# A nanobody against a Rap1a domain protein from Phyllobacterium

The surface this nanobody covers is built from helices and adjoining loops, with aromatic and aliphatic side chains lying among polar and charged ones. It belongs to a Rap1a immunity protein domain-containing protein from Phyllobacterium.

Target sequence: MLSWLLPLARIMVSKDISRGGMGNEACLLVAAMVAASVLPARADGFYDGNKLLKLCRSKDFDERGVCTGYVVAAADAWASYRIVNGKPTCLRPSVTVGQVQDVVVKFLEDNPGNRDINASTIAIRALYLAFCKQD

Starting nanobody: QVQLQESGGGLVQAGGSLRLSCAASGSGTLINSMGWYRQAPGKEREFVAGINFAGITSYADSVKGRFTISRDNDTVYLQMNSLKPEDTAVYYCAAGRRLDIRRRSSVDYWGQGTQVTVSS

Structure prediction before any mutation:
Amino acid sequence: MLSWLLPLARIMVSKDISRGGMGNEACLLVAAMVAASVLPARADGFYDGNKLLKLCRSKDFDERGVCTGYVVAAADAWASYRIVNGKPTCLRPSVTVGQVQDVVVKFLEDNPGNRDINASTIAIRALYLAFCKQD
Amino acid sequence: QVQLQESGGGLVQAGGSLRLSCAASGSGTLINSMGWYRQAPGKEREFVAGINFAGITSYADSVKGRFTISRDNDTVYLQMNSLKPEDTAVYYCAAGRRLDIRRRSSVDYWGQGTQVTVSS
């Protein structure tokens, strides 16, 4: 990738830019494209704990619905992950969706220094501590 | 900031055993996985074993059946049995904020390393 960009940058720089804004705009565009190519790729998932907590606290009914859906999906994925690894699923049949959500939200509120990692890991850690820690 | 302190390395004859320990310290940081990497001279650092907060373990194929990883709170242990000269390396404690440290890019914190030498 870098070797491909170098010939383009050389071509853009070799043009005469002393003739007003066109040369300056071409240089700025090349610099912007190079800067964009160094941006970090997404690594950790779609939501962090800050985003999830904001959704869970929202006055917008649709955003609270996203919170509930996220937490339920994380709990279900966690159960599958445990089964694949030979562990019991820890949620008693009487545990409700509301209870699962309350556990996750409380954990997010109590752990502000850890909100910057992916929300699914935070949710799973919260559920483990509340329902599985005897493992 | 998390600090990792290794201990338990040394010299052992082939067929022998060693137990490595790594204690993690640092307030407020959620460590979700811990384990061990190793680096032999002239080779890249490679994954050895990992364990997450839920007790789920993983091992490199080359050590499976011989090494056992375990955890007690913020301390991880590597029991190394049936040691071979090929196990000679610097062993690094590794810790991550993700569930899995099998990839080096998922390791957030490294120890300073402890030498393990297996003589014939």

Numbering runs sequentially along each chain and follows no antibody scheme. All structures and binding outcomes here are computed from models, not measured. Each candidate carries one edit and is compared with the template, the best design so far. Edited residues belong to the binder, and the partners they touch belong to the target.

## Arg98 to Thr

Arg98, in the binder's CDR3 loop, forms a salt bridge with the target's Asp44. With threonine in its place, computed binding goes up, and this candidate becomes the template. Thr98 only grazes Asp44, so the contacts do not explain the gain. Perhaps the bridge does not repay the cost of desolvating and immobilizing a long, charged side chain.

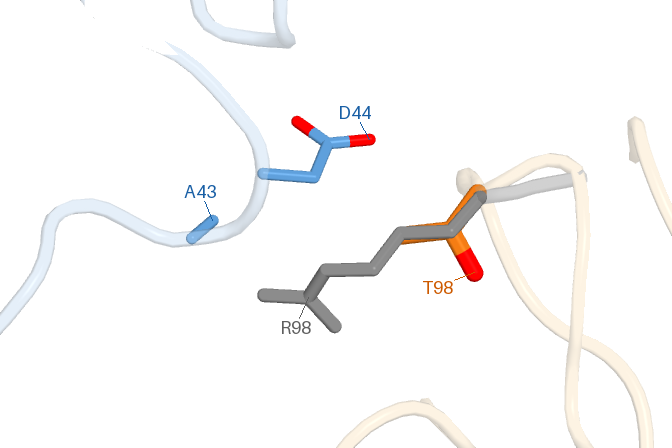
Arg98 to Thr beside the target's Ala43 and Asp44, with the old side chain gray, the new one orange and target residues blue. In every panel, a dashed line is a polar contact in that particular model; only those that persist from model to model count as bonds in the text.

## Leu99 to Met

Next along CDR3, Leu99 rests against the target's helical Thr121. Predicted binding is about the same with methionine, and the template keeps leucine. Met99 leans on Ile124 instead, apparently trading one nonpolar contact for another of similar worth.

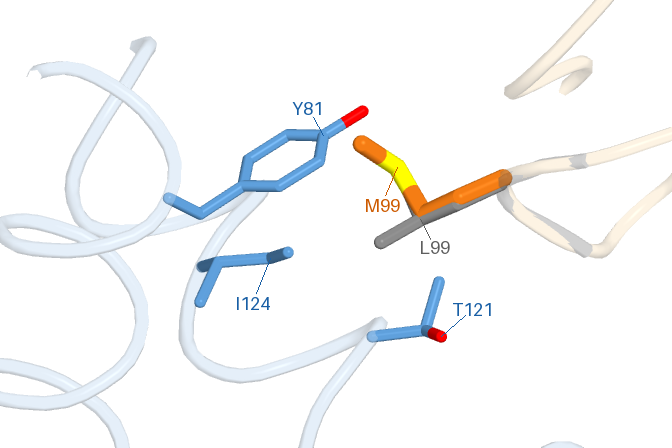
Leu99 to Met, with the target's Tyr81, Thr121 and Ile124.

## Phe53 to Glu

Phe53 in CDR2 lies across Ile124, Arg125 and Tyr128 on a target helix. The glutamate candidate is predicted to bind far worse and has no dependable docked position. Although a carboxylate could pair with Arg125, it probably cannot replace the ring's broad nonpolar surface.

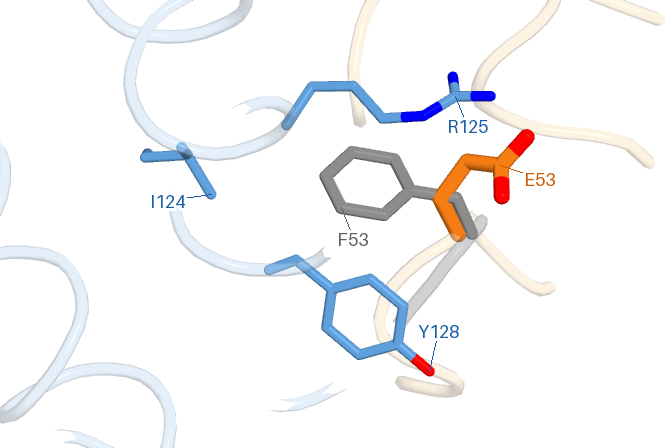
Phe53 to Glu, overlaid on the template's pose, with the target's Ile124, Arg125 and Tyr128.

## Arg97 to Lys

Arg97 in CDR3 makes a salt bridge to Asp116 and lies against Ile117, both in a target loop. Lysine makes predicted binding much weaker, leaving the binder's placement uncertain. The charge is preserved, so the reach and flat, hydrogen-bonding guanidinium group of arginine likely matter.

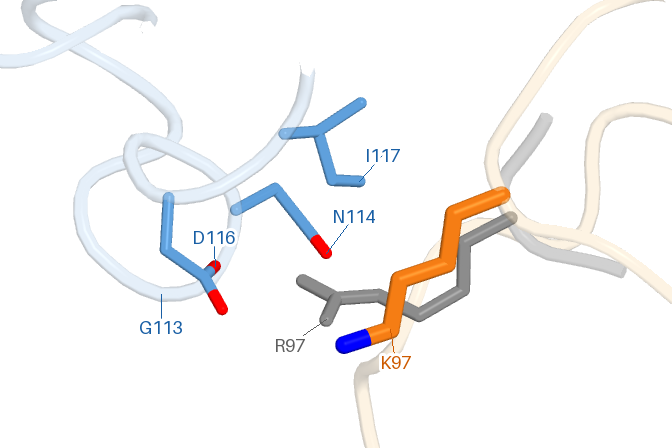
Arg97 to Lys, with the target's Gly113, Asn114, Asp116 and Ile117.

## Ala54 to Trp

The methyl group of Ala54 in CDR2 touches the target's Tyr128. With tryptophan, computed binding goes down sharply. The indole reaches Trp78, Tyr81 and Ile124, but the binder shifts. Its Leu30 gains contact with Arg125, while its hydrogen bonds from Leu30 to Asn114, and from Ile31 and Asn32 to Arg125, disappear. Making room for the ring seems to pull CDR1 out of register.

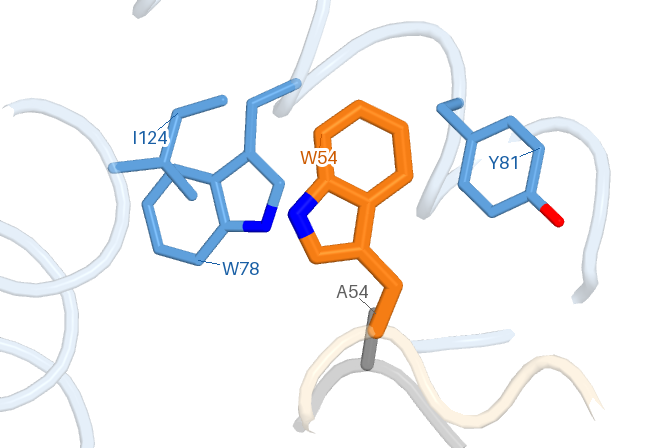
Ala54 to Trp, with the old binder overlaid on the new pose, beside the target's Trp78, Tyr81 and Ile124.

## Asn32 to Lys

Asn32 in CDR1 sits against the target's Thr121 and hydrogen-bonds to Arg125. Predicted binding is far weaker with lysine, and no reliable complex emerges. A longer, positive side chain is presumably a poor neighbor for an arginine that previously met a compact, neutral amide.

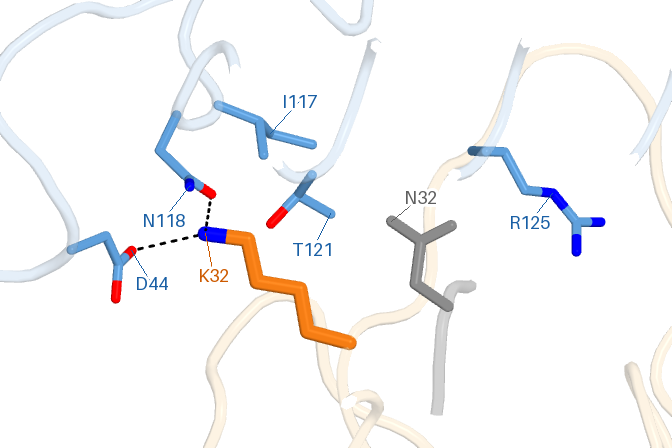
Asn32 to Lys, with the target's Ile117, Asn118, Thr121 and Arg125.

## Arg97 to Thr

Threonine now replaces the binder's Arg97, the partner of Asp116 and Ile117. This candidate is predicted to bind much worse, and its position is unresolved. Short and neutral, threonine cannot form the salt bridge. Together with the lysine result, this suggests that the site needs both charge and shape.

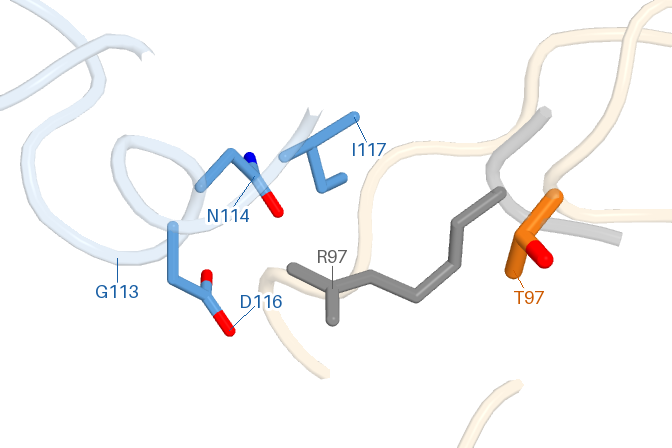
Arg97 to Thr, with the target's Gly113, Asn114, Asp116 and Ile117.

## Asn52 to Arg

In the current template, Asn52 of CDR2 just brushes the target's Tyr81. Arginine sends computed binding steeply down, with no trustworthy pose. So light a contact does not account for the loss. Arginine may crowd the interface or disturb the loop that presents the binder's Phe53.

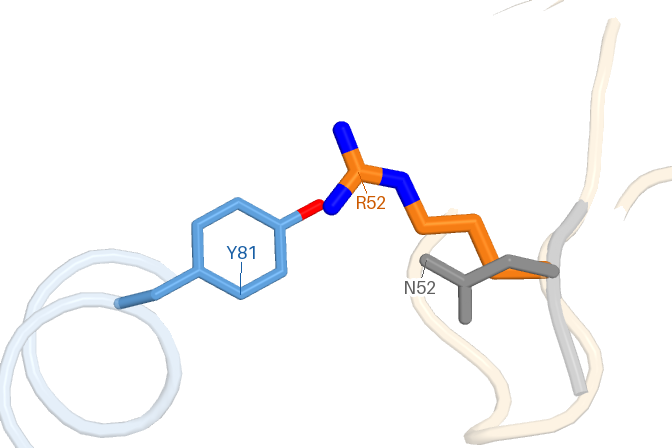
Asn52 to Arg, overlaid on the template's pose, beside the target's Tyr81.

## Leu30 to Trp

Leu30 in CDR1 nestles against the target's Phe107 and Asn114, and its backbone hydrogen-bonds to Asn114. The tryptophan candidate is predicted to bind better and becomes the template, carrying Thr98 with it. Trp30 keeps those contacts and adds Asn111, Ile117, Ile122 and Arg125. The indole appears to fill a hollow that leucine only partly occupies, outweighing the loss of a backbone hydrogen bond from the binder's Ile31 to Arg125.

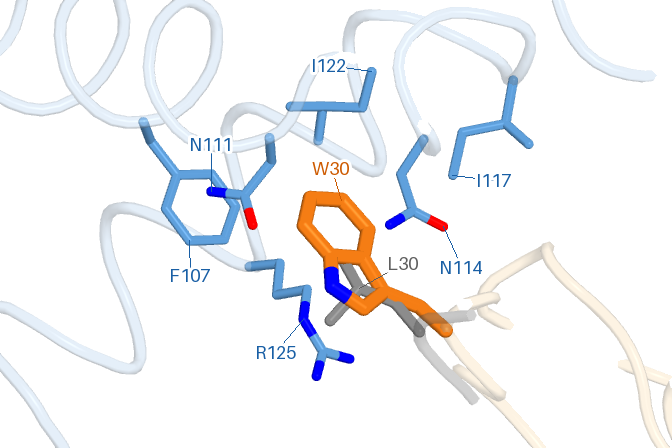
Leu30 to Trp, with the target's Phe107, Asn111, Asn114, Ile117, Ile122 and Arg125.

## Phe53 to Tyr

This edit adds a hydroxyl to the CDR2 ring that covers Ile124, Arg125 and Tyr128. Predicted binding is much weaker. Of those partners, Tyr53 retains only Arg125. The binder's Ile31 regains its backbone bond to Arg125, but its Asn52 loses a hydrogen bond to Tyr81 present in this template, and its Ala54 leaves Tyr128. The hydroxyl probably does not fit and unseats CDR2.

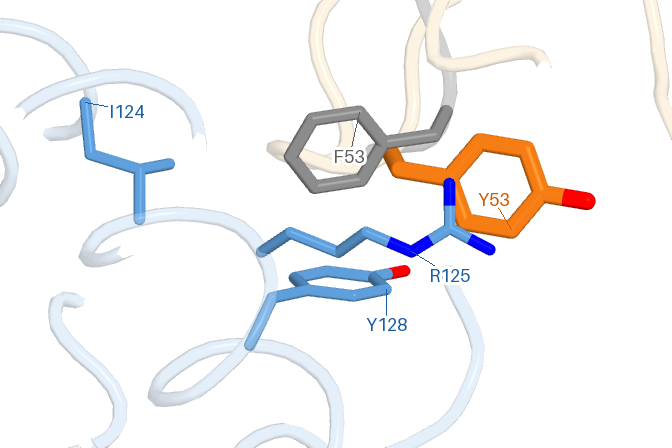
Phe53 to Tyr, with the target's Ile124, Arg125 and Tyr128.

## Asn32 to Gly

Glycine removes the side chain with which the binder's Asn32 meets Thr121 and Arg125. Computed binding goes down a long way, and the model cannot place the nanobody with assurance. Losing the amide contacts is a likely cause, and added backbone flexibility may contribute.

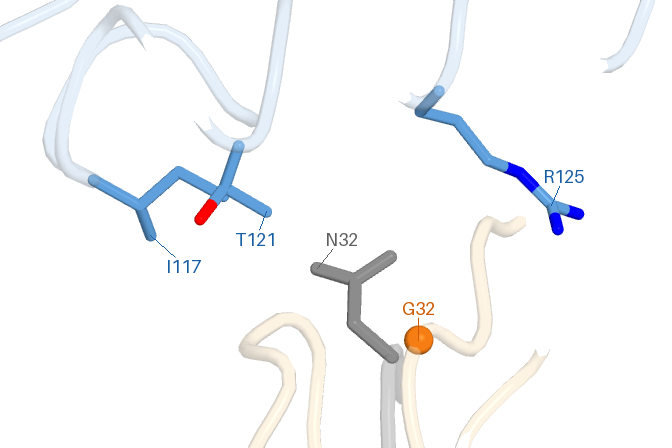
Asn32 to Gly, with the target's Ile117, Thr121 and Arg125.

## Phe53 to Leu

Leucine is a smaller nonpolar substitute for the binder's Phe53, which spans Ile124, Arg125 and Tyr128. The candidate is predicted to bind far worse, with its docking left in doubt. Hydrophobicity alone seems insufficient, as a branched chain cannot reproduce the ring's flat face.

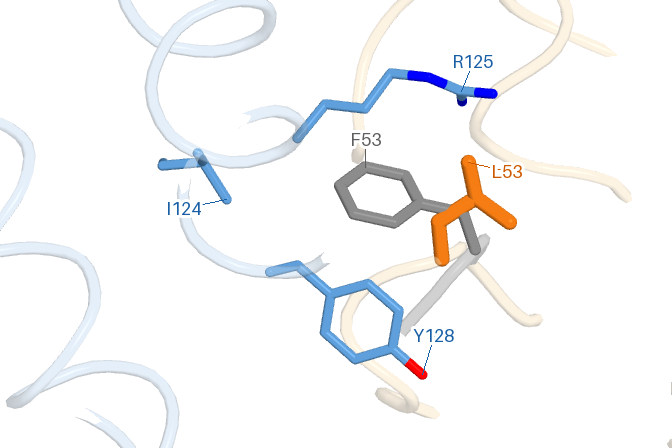
Phe53 to Leu, overlaid on the template's pose, with the target's Ile124, Arg125 and Tyr128.

## Leu99 to Thr

In this template, the binder's Leu99 touches both Thr121 and Ile124. Threonine leaves predicted binding far weaker and the arrangement of the chains unclear. Since methionine is tolerated earlier, the position probably needs a nonpolar side chain long enough to reach the helix.

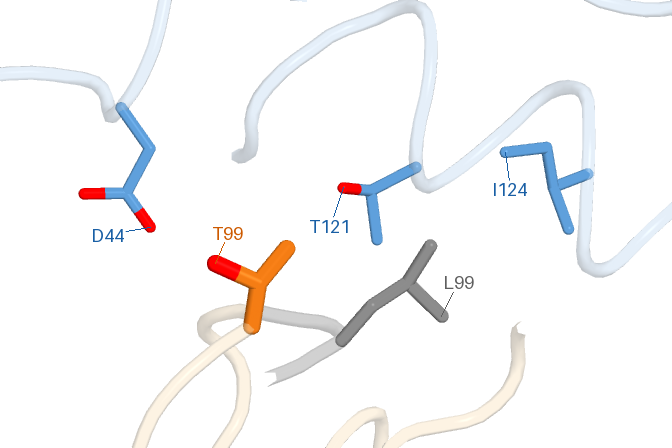
Leu99 to Thr, with the target's Asp44, Thr121 and Ile124.

## Thr98 to Glu

Thr98 of CDR3 now rests against the target's Asp44. With glutamate, computed binding goes up greatly, and the candidate becomes the template. Glu98 lies along Asn118 and hydrogen-bonds to its backbone, its side chain and Thr121. A carboxylate is a strong acceptor, and it seems to engage donors that neither arginine nor threonine uses here.

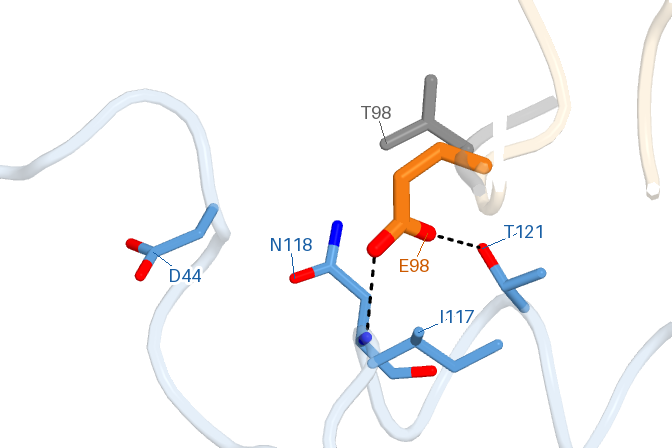
Thr98 to Glu, with the target's Asp44, Ile117, Asn118 and Thr121.

## Asn32 to Gln

Glutamine lengthens by one carbon the CDR1 amide that touches Thr121 and bonds to Arg125. Predicted binding is much weaker, so the template stands. Gln32 preserves both interactions and also presses against Arg125, but the binder's Gly28 loses its backbone hydrogen bond to Asn114. The extra length may displace the loop, though the contacts only partly explain so large a drop.

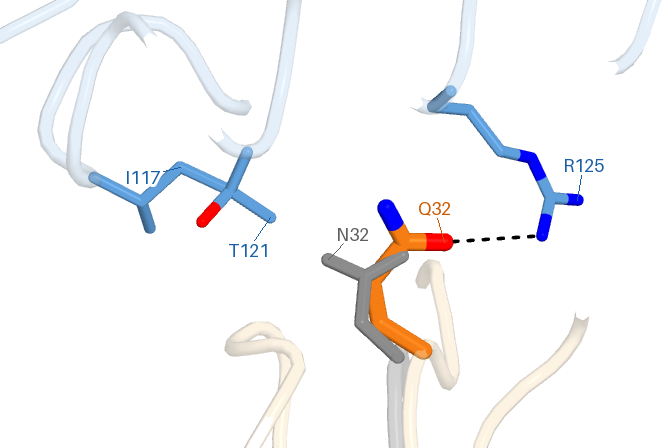
Asn32 to Gln, with the target's Ile117, Thr121 and Arg125.

## The resulting design

The best design carries two edits from the start, Leu30 to Trp and Arg98 to Glu, the latter by way of threonine. It is predicted to bind far better than the starting nanobody, and its interface is modelled with confidence.

Final sequence: QVQLQESGGGLVQAGGSLRLSCAASGSGTWINSMGWYRQAPGKEREFVAGINFAGITSYADSVKGRFTISRDNDTVYLQMNSLKPEDTAVYYCAAGRELDIRRRSSVDYWGQGTQVTVSS

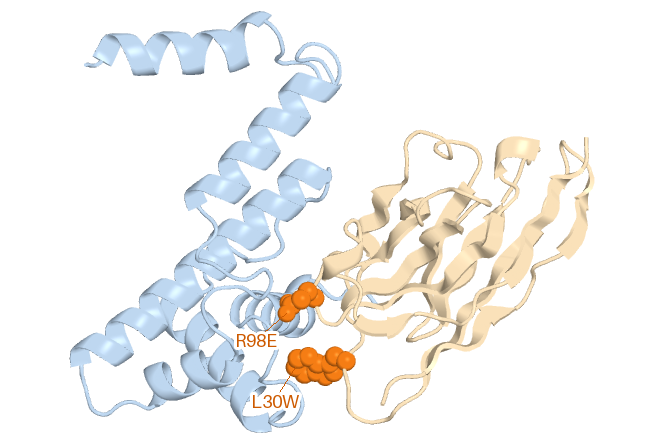
The whole final complex, with the target pale blue, the binder pale orange and side chains that differ from the start as orange spheres.

## What this target wants from a binder

In CDR1, the predictions favor a large aromatic at binder position 30, among the target's Phe107, Ile117 and Ile122, with backbone bonds from positions 28 and 30 to Asn114. Position 32 does best with asparagine facing Arg125, and neither longer side chains nor glycine can stand in.

In CDR2, they favor phenylalanine at 53 across Ile124, Arg125 and Tyr128, flanked by compact Asn52 and Ala54. The binder's Ile56 also contacts Tyr81 and Asn85, but is untested.

In CDR3, they favor arginine at 97 for Asp116, glutamate at 98 for Asn118 and Thr121, and a sizable nonpolar residue at 99.

The models argue against bulk at 52 or 54, a short polar residue at 99, and even close substitutes at 32, 53 and 97, where exact shape appears to matter as much as chemical class.